Designing a minibinder against a bacterial VapC family toxin

Target sequence: MDLLLDTSAVLLFLEDSKRLPASIKTTIQSADHQCFVSIASAWEIAIKAAIGKLSIGYRVEPGLRLALMSNGIEVLPVTWEDIGRVEMLPRHHGDPFDRLLIVQAMRLGLHAVTPDEAWDDYGVSRLWA

Starting binder, 63 residues: MSEEEEAEAKEELQEEILEFAENLSEEGQIFAVLAVWLVAEADSVEEAREILEVTKELVERLS

Predicted complex (target, then binder):
Amino acid sequence: MDLLLDTSAVLLFLEDSKRLPASIKTTIQSADHQCFVSIASAWEIAIKAAIGKLSIGYRVEPGLRLALMSNGIEVLPVTWEDIGRVEMLPRHHGDPFDRLLIVQAMRLGLHAVTPDEAWDDYGVSRLWA
Amino acid sequence: MSEEEEAEAKEELQEEILEFAENLSEEGQIFAVLAVWLVAEADSVEEAREILEVTKELVERLS
């Protein structure tokens, strides 16, 4: 199964946080799964870190990129098609970044790695312990 | 009134981001849309302005 990590999940994974369930950590590390992170998450992290709303111990370039590569996590580009699909997505939840990631998971048939139960309302298969 | 003024100020900042993005590559324009969304979620007009400034700086470094 192929996985899409939301912004919080990738941060928890890279910082080896105890808030990430151990079963999820093992799943992300498994060679049997292709893991993805949206470039939108990288931009969100970069902006929030620069304005002081997020504290990370590394720079997004090259630190985040190298960390994702070393863990076999592929970065998904965002397309205008994805943005257009966000506009048409039912309004069960309002966070536009989550809505974009939901669109990408739906389009690519990915399982979501996220603690956010709101994804369930869109019929995306979700992994969280 | 203060909430309405805040919403209007954020909308002006969002328009400024999109204007800035008109001459960018397709990737840069997509990034600008993401920044517009972050402005909408900002806790204050000051934070929204910082998002605009950081967005311009990040895009300029990538150009």

The site was a mostly helical, largely hydrophobic face of the toxin, including Trp43, Ile47, Ile51, Trp80, Ile83 and Phe97, along with charged residues such as Lys53. The binder met it with its second and third helices. Nothing was assayed, so all structures and effects on binding here are a model's predictions.

The first variant changed binder glutamate 6 to phenylalanine, at a first-helix position with no lasting target contact. With this swap in place, the binder was predicted to roughly match the starting design, which remained the working design. The phenylalanine made no steady contact either, which probably explains the result.

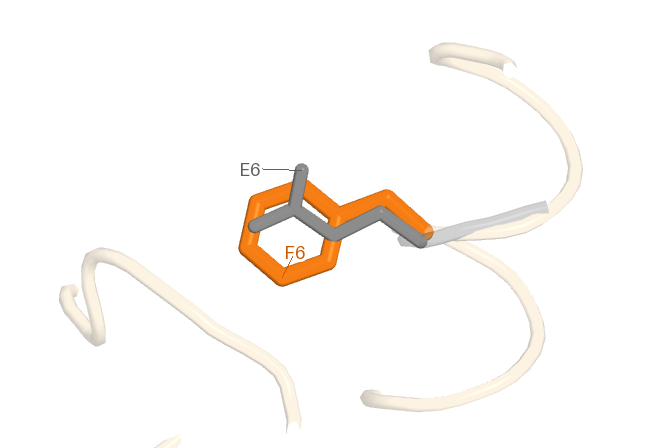
Binder glutamate 6 to phenylalanine, with the old side chain gray, the new one orange, and no target residue (otherwise blue) near enough to draw. Throughout, dashed lines are the polar contacts of just the one model drawn; only those that persist from model to model count as bonds in the text.

Next came glutamate 41 to proline, aspartate 43 to glutamate and glutamate 47 to lysine. Binder Glu41 had rested on target Pro96. Binder Asp43, in a loop, and Glu47, in the third helix, both formed salt bridges to target Lys53, and Glu47 also touched target Ile51. Once these swaps were in, predicted affinity was far lower, and they were dropped. No reliable binding geometry emerged. Proline may have disrupted the second helix, and lysine may have repelled target Lys53.

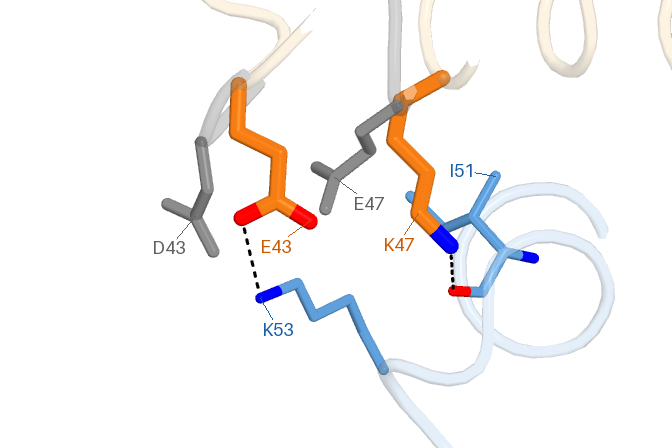
Binder glutamate 47 to lysine and aspartate 43 to glutamate, beside target Ile51 and Lys53.

Binder isoleucine 51 to alanine altered a third-helix residue that lay against the target's Ile47 and Ile51. Due to this swap, the modelled interaction was badly undermined, so isoleucine stayed. The binder could no longer be placed with confidence, perhaps because a lone methyl group left too much of that hydrophobic patch unfilled.

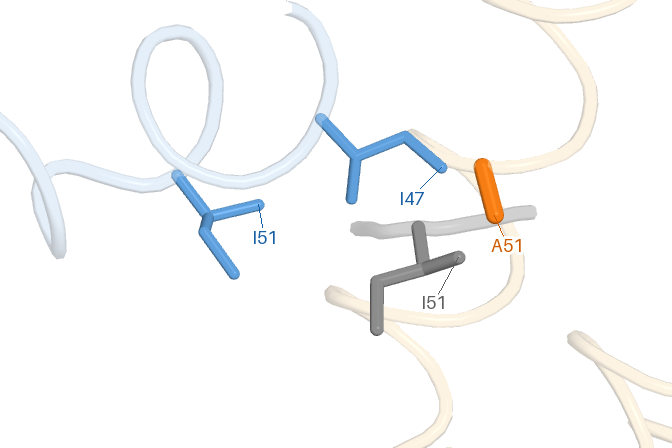
Binder isoleucine 51 to alanine, with target Ile47 and Ile51.

Another variant combined valine 33 to threonine, glutamate 41 to glutamine, glutamate 47 to leucine and arginine 61 to aspartate. In that order, the old residues had touched target Trp80 and Ile83, touched Pro96, contacted Ile51 and Lys53, and sat near the like-charged Arg59. With these swaps, the predicted complex seemed far more loosely bound, and none was kept. Its arrangement was uncertain. Losing a salt bridge and putting a hydroxyl into a greasy contact were both plausible costs.

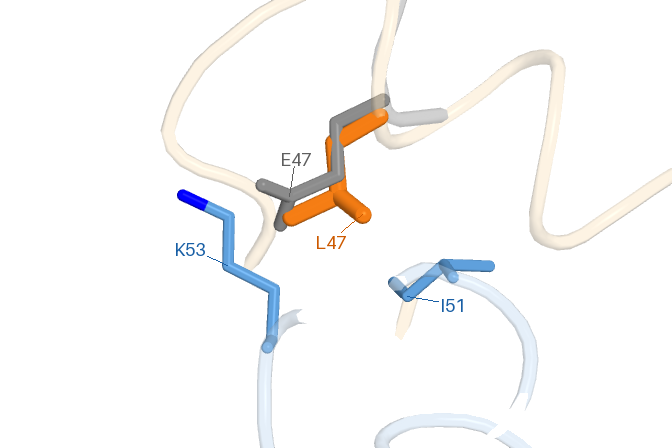
Binder glutamate 47 to leucine, overlaid on the earlier pose near target Ile51 and Lys53.

Then came tryptophan 37 to isoleucine, leucine 38 to phenylalanine and glutamate 50 to asparagine. Binder Trp37 had covered target Val86, Pro96 and Leu100, while Leu38 met target Ile47 and Phe97, and Glu50 met target Ile51. With these in place, the binder was predicted to fall far short of the working design, which stood. No convincing complex formed, possibly because shrinking one central side chain and enlarging its neighbor spoiled the fit.

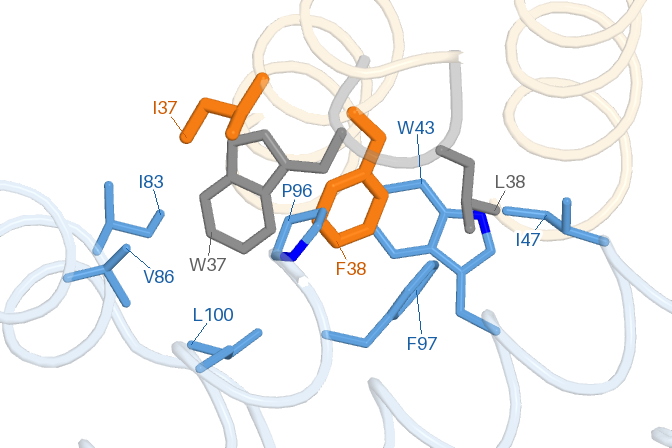
Binder leucine 38 to phenylalanine and tryptophan 37 to isoleucine, among target Ile47, Val86, Pro96, Phe97 and Leu100.

In the third helix, a variant changed isoleucine 51 to valine, valine 54 to alanine and leucine 58 to arginine. These had touched, respectively, target Ile47 and Ile51, Ile47 and Ala50, and Trp43. Once the swaps were in, computed affinity was higher, and this became the working design. Binder Val51 and Ala54 both met target Ile47, while Arg58 and the unchanged Thr55 lay against target Trp43. Binder Glu41 also came near the like-charged target Glu44. Smaller side chains may have let the helix settle differently, with valine keeping bulk at 51 that alanine had lacked, but no swap could be credited individually.

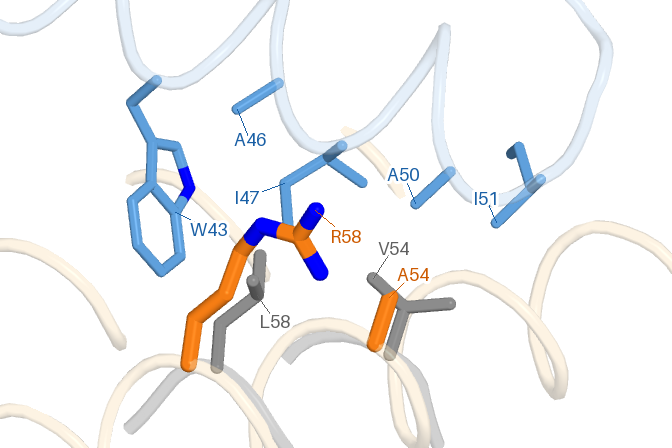
Binder valine 54 to alanine and leucine 58 to arginine, with target Trp43, Ile47 and Ala50.

Alanine 35 to serine changed a second-helix residue that only grazed target Trp43. Due to this swap, the predicted interaction was greatly reinforced, and serine joined the working design. It formed a hydrogen bond to Trp43, and binder Gln29 gained contact with target Trp80. Tryptophan is mostly hydrophobic but can hydrogen bond through its ring NH, so a small hydroxyl probably added a partner without crowding it.

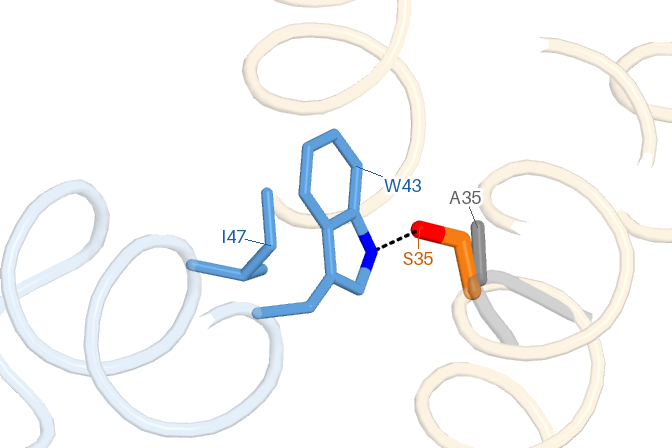
Binder alanine 35 to serine, next to target Trp43 and Ile47.

Asparagine 23 to aspartate involved a binder loop residue with no persistent target contact. With it, the modelled complex seemed about as tightly bound, and the swap was not adopted. The aspartate likewise found no partner, so its charge presumably mattered little.

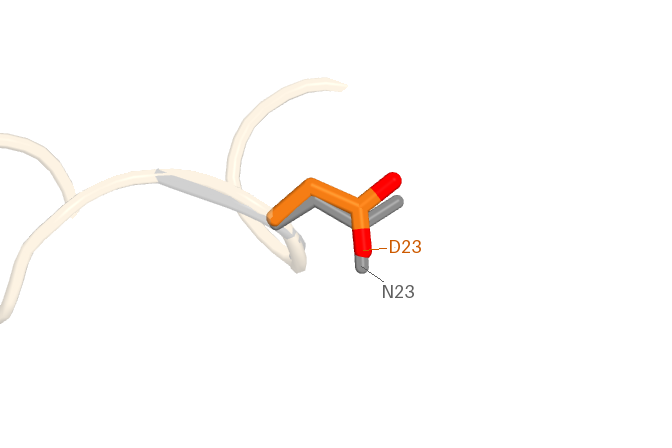
Binder asparagine 23 to aspartate, with no target residue close enough to show.

The next variant carried isoleucine 30 to glutamine, phenylalanine 31 to leucine and glutamate 41 to glutamine. Binder Ile30 had touched target Val78, Thr79, Trp80 and Ile83, Phe31 had touched target Ile39 and Trp43, and Glu41 sat near the target's acidic Glu44 and Asp95. With these in place, the binder was predicted to perform about like the working design, which was retained. Binder Gln30 lost only Thr79, Leu31 kept its partners and added a backbone hydrogen bond with Trp43, and Gln41 hydrogen bonded to Asp95. Relief of charge repulsion may have offset some lost packing.

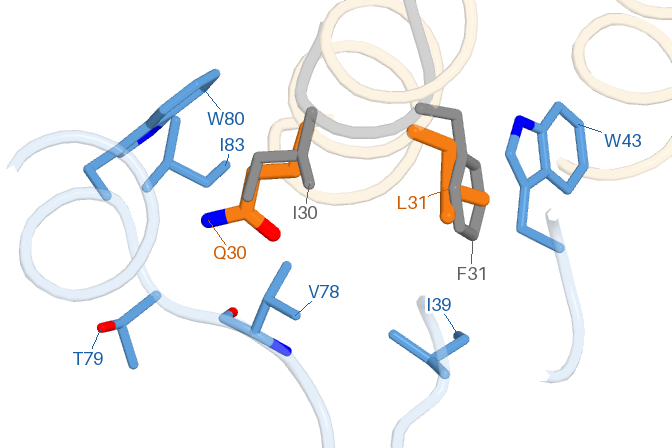
Binder isoleucine 30 to glutamine and phenylalanine 31 to leucine, with target Ile39, Trp43, Val78, Trp80 and Ile83.

Isoleucine 30 to leucine and phenylalanine 31 to leucine, at those same contacts, were then combined with leucine 38 to glutamate and arginine 58 to aspartate. Binder Leu38 had lain against target Glu44, Ile47 and Phe97, and Arg58 against Trp43. Once these were in, predicted affinity was much lower, and the variant was discarded. It had no dependable docking position. A likely problem was burying a new negative charge at 38, beside target Glu44.

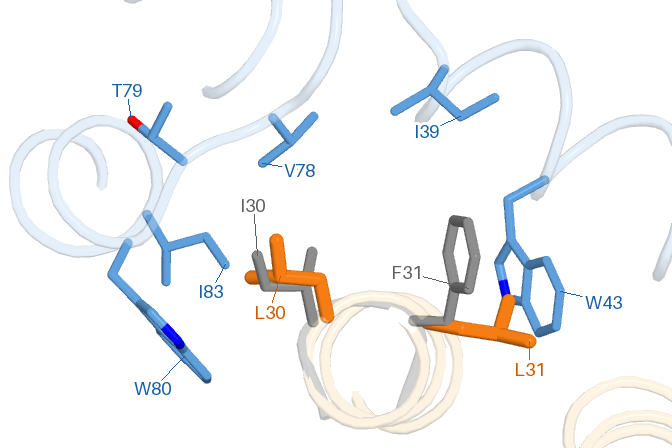
Binder isoleucine 30 and phenylalanine 31, each changed to leucine, overlaid on the earlier pose by target Trp43, Val78 and Trp80.

Leucine 34 to methionine, serine 35 to arginine and leucine 38 to tyrosine followed. Binder Leu34 had sat against target Ala40, Trp43 and Phe97, Ser35 supplied the hydrogen bond to Trp43, and Leu38 touched Glu44, Ile47 and Phe97. Due to these swaps, the computed interaction was severely weakened, and all were left behind. The model found no trustworthy arrangement, suggesting that the middle of the interface lacked room for longer side chains.

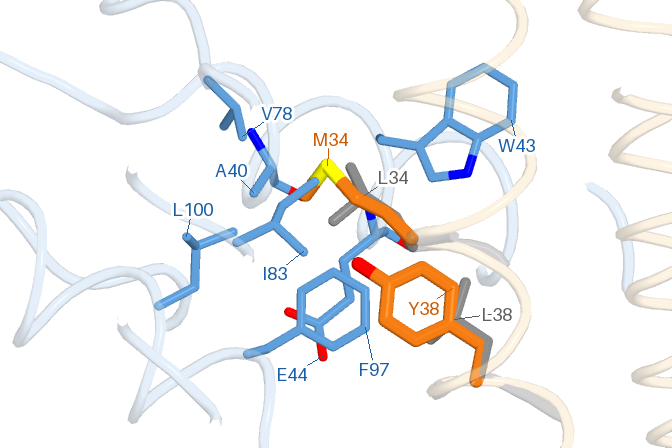
Binder leucine 34 to methionine and leucine 38 to tyrosine, overlaid on the earlier pose near target Ala40, Trp43, Glu44 and Phe97.

Tryptophan 37 to methionine replaced a binder ring that by then covered target Pro96, Phe97 and Leu100. With methionine, the predicted complex seemed more loosely bound, so tryptophan stayed. Methionine reached the same residues, and binder Glu41 gained contact with Pro96 and a hydrogen bond to the Phe97 backbone. However, binder Gln29 lost target Trp80 and Ile30 lost target Thr79. A thin, flexible chain probably filled the space less well than a broad ring.

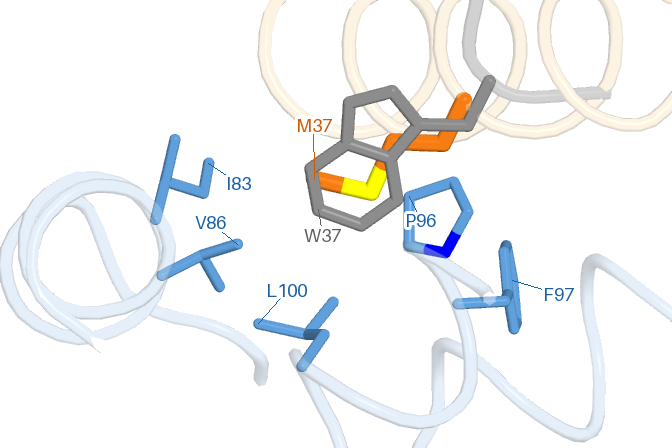
Binder tryptophan 37 to methionine, with target Pro96, Phe97 and Leu100.

Another set was isoleucine 30 to threonine, phenylalanine 31 to valine, serine 35 to glutamate and glutamate 47 to phenylalanine. Binder Ile30 had met the patch around target Trp80, Phe31 and Ser35 had engaged Trp43, and Glu47 had touched target Ile51 and paired with Lys53. With these in place, the binder was predicted to underperform the working design by a wide margin, and they were rejected. Its placement was unresolved, plausibly because packing and polar contacts were disturbed together.

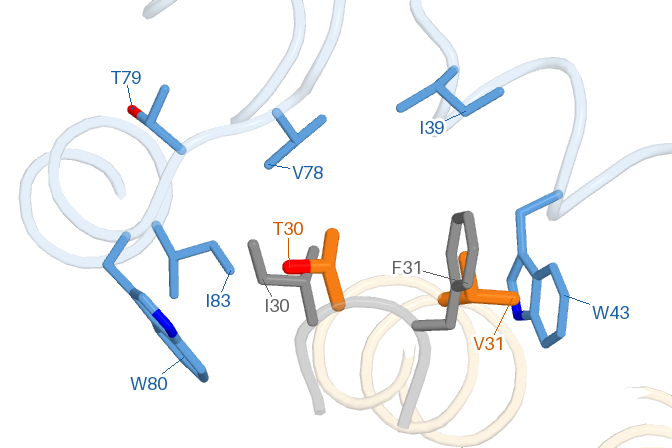
Binder isoleucine 30 to threonine and phenylalanine 31 to valine, overlaid on the earlier pose by target Ile39, Trp43 and Trp80.

Then came glutamate 6 to phenylalanine, alanine 7 to arginine, leucine 24 to lysine and glutamate 50 to glutamine. Of these first-helix, loop and third-helix residues, only Glu50 had steadily touched the target, at Ile51. Once the swaps were in, predicted affinity was higher, and all were carried into the working design. Binder Gln50 kept that contact and the others made none, while binder Glu47 lost target Ile51 and Val59 lost target Trp43. The contacts did not explain the gain.

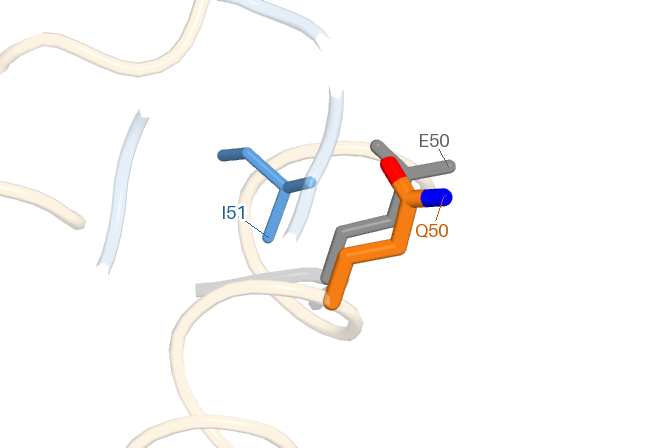
Binder glutamate 50 to glutamine, beside target Ile51.

A further variant joined phenylalanine 31 to leucine, leucine 38 to glutamine and glutamate 47 to methionine. These binder residues had contacted, respectively, target Ile39 and Trp43, the patch of Glu44, Ile47 and Phe97, and Lys53. Due to the swaps, the modelled interaction was heavily undermined, and the working design was unchanged. No credible bound structure resulted. Since Leu31 had been tolerated in one earlier combination, the polar residue at 38 and the missing salt bridge were likelier causes.

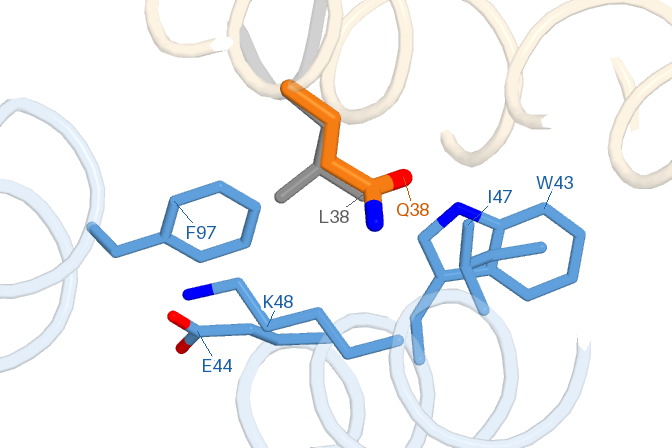
Binder leucine 38 to glutamine, overlaid on the earlier pose among target Glu44, Ile47 and Phe97.

Glutamate 47 to phenylalanine was also tried alone, replacing a binder residue salt-bridged to target Lys53. With it, the predicted complex seemed much more loosely bound, and glutamate stayed. The ring lay against target Ile51 and Lys53, and binder Trp37 gained target Val86, but the charge pair was gone, as was one between binder Arg61 and target Glu61. Extra hydrophobic contact apparently could not replace those salt bridges.

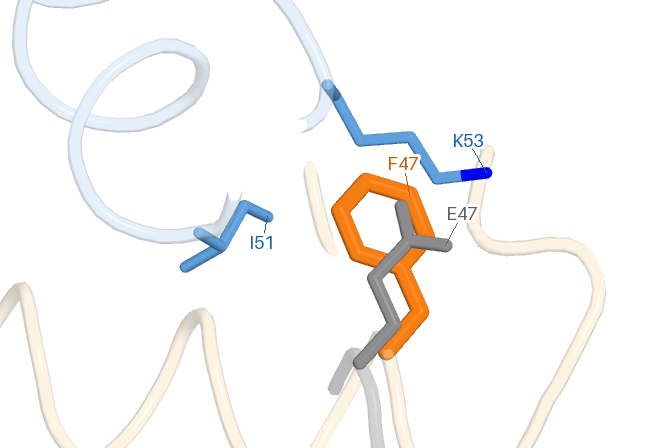
Binder glutamate 47 to phenylalanine, with target Ile51 and Lys53.

The best design overall therefore carried Phe6, Arg7, Lys24, Ser35, Gln50, Val51, Ala54 and Arg58. It was predicted to bind far better than the start, with a confidently modelled interface.

Final binder: MSEEEFREAKEELQEEILEFAENKSEEGQIFAVLSVWLVAEADSVEEARQVLEATKERVERLS

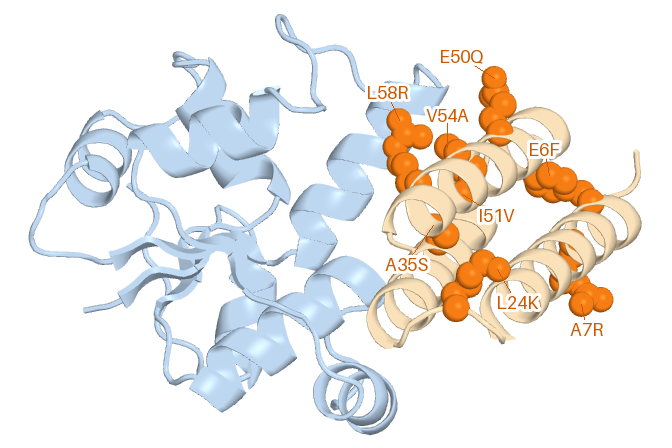
The final complex, with the target pale blue, the binder pale orange and side chains changed from the start as orange spheres.

The predictions favored a hydrophobic stripe on the binder's second helix: Ile30 and Val33 against target Trp80 and Ile83, Phe31 and Leu34 against Trp43, Leu38 against Ile47 and Phe97, and a broad tryptophan at 37 over Pro96, Phe97 and Leu100. The clearest single gain was a small hydroxyl at binder position 35, hydrogen bonded to target Trp43. On the third helix, they favored Val51 and Ala54 against target Ile47, together with Arg58. Complementary charges completed the site, with binder Asp43 and Glu47 pairing with target Lys53, Arg58 and Arg61 with target Glu61, and Glu41 with target Lys48 despite acidic neighbors.

The single swaps to avoid were alanine at binder position 51, methionine at 37 and phenylalanine at 47. Every variant that replaced Glu47 or Leu38, or put a long side chain at 35, was predicted to bind far worse, although the evidence at 35 and 38 came only from combined swaps.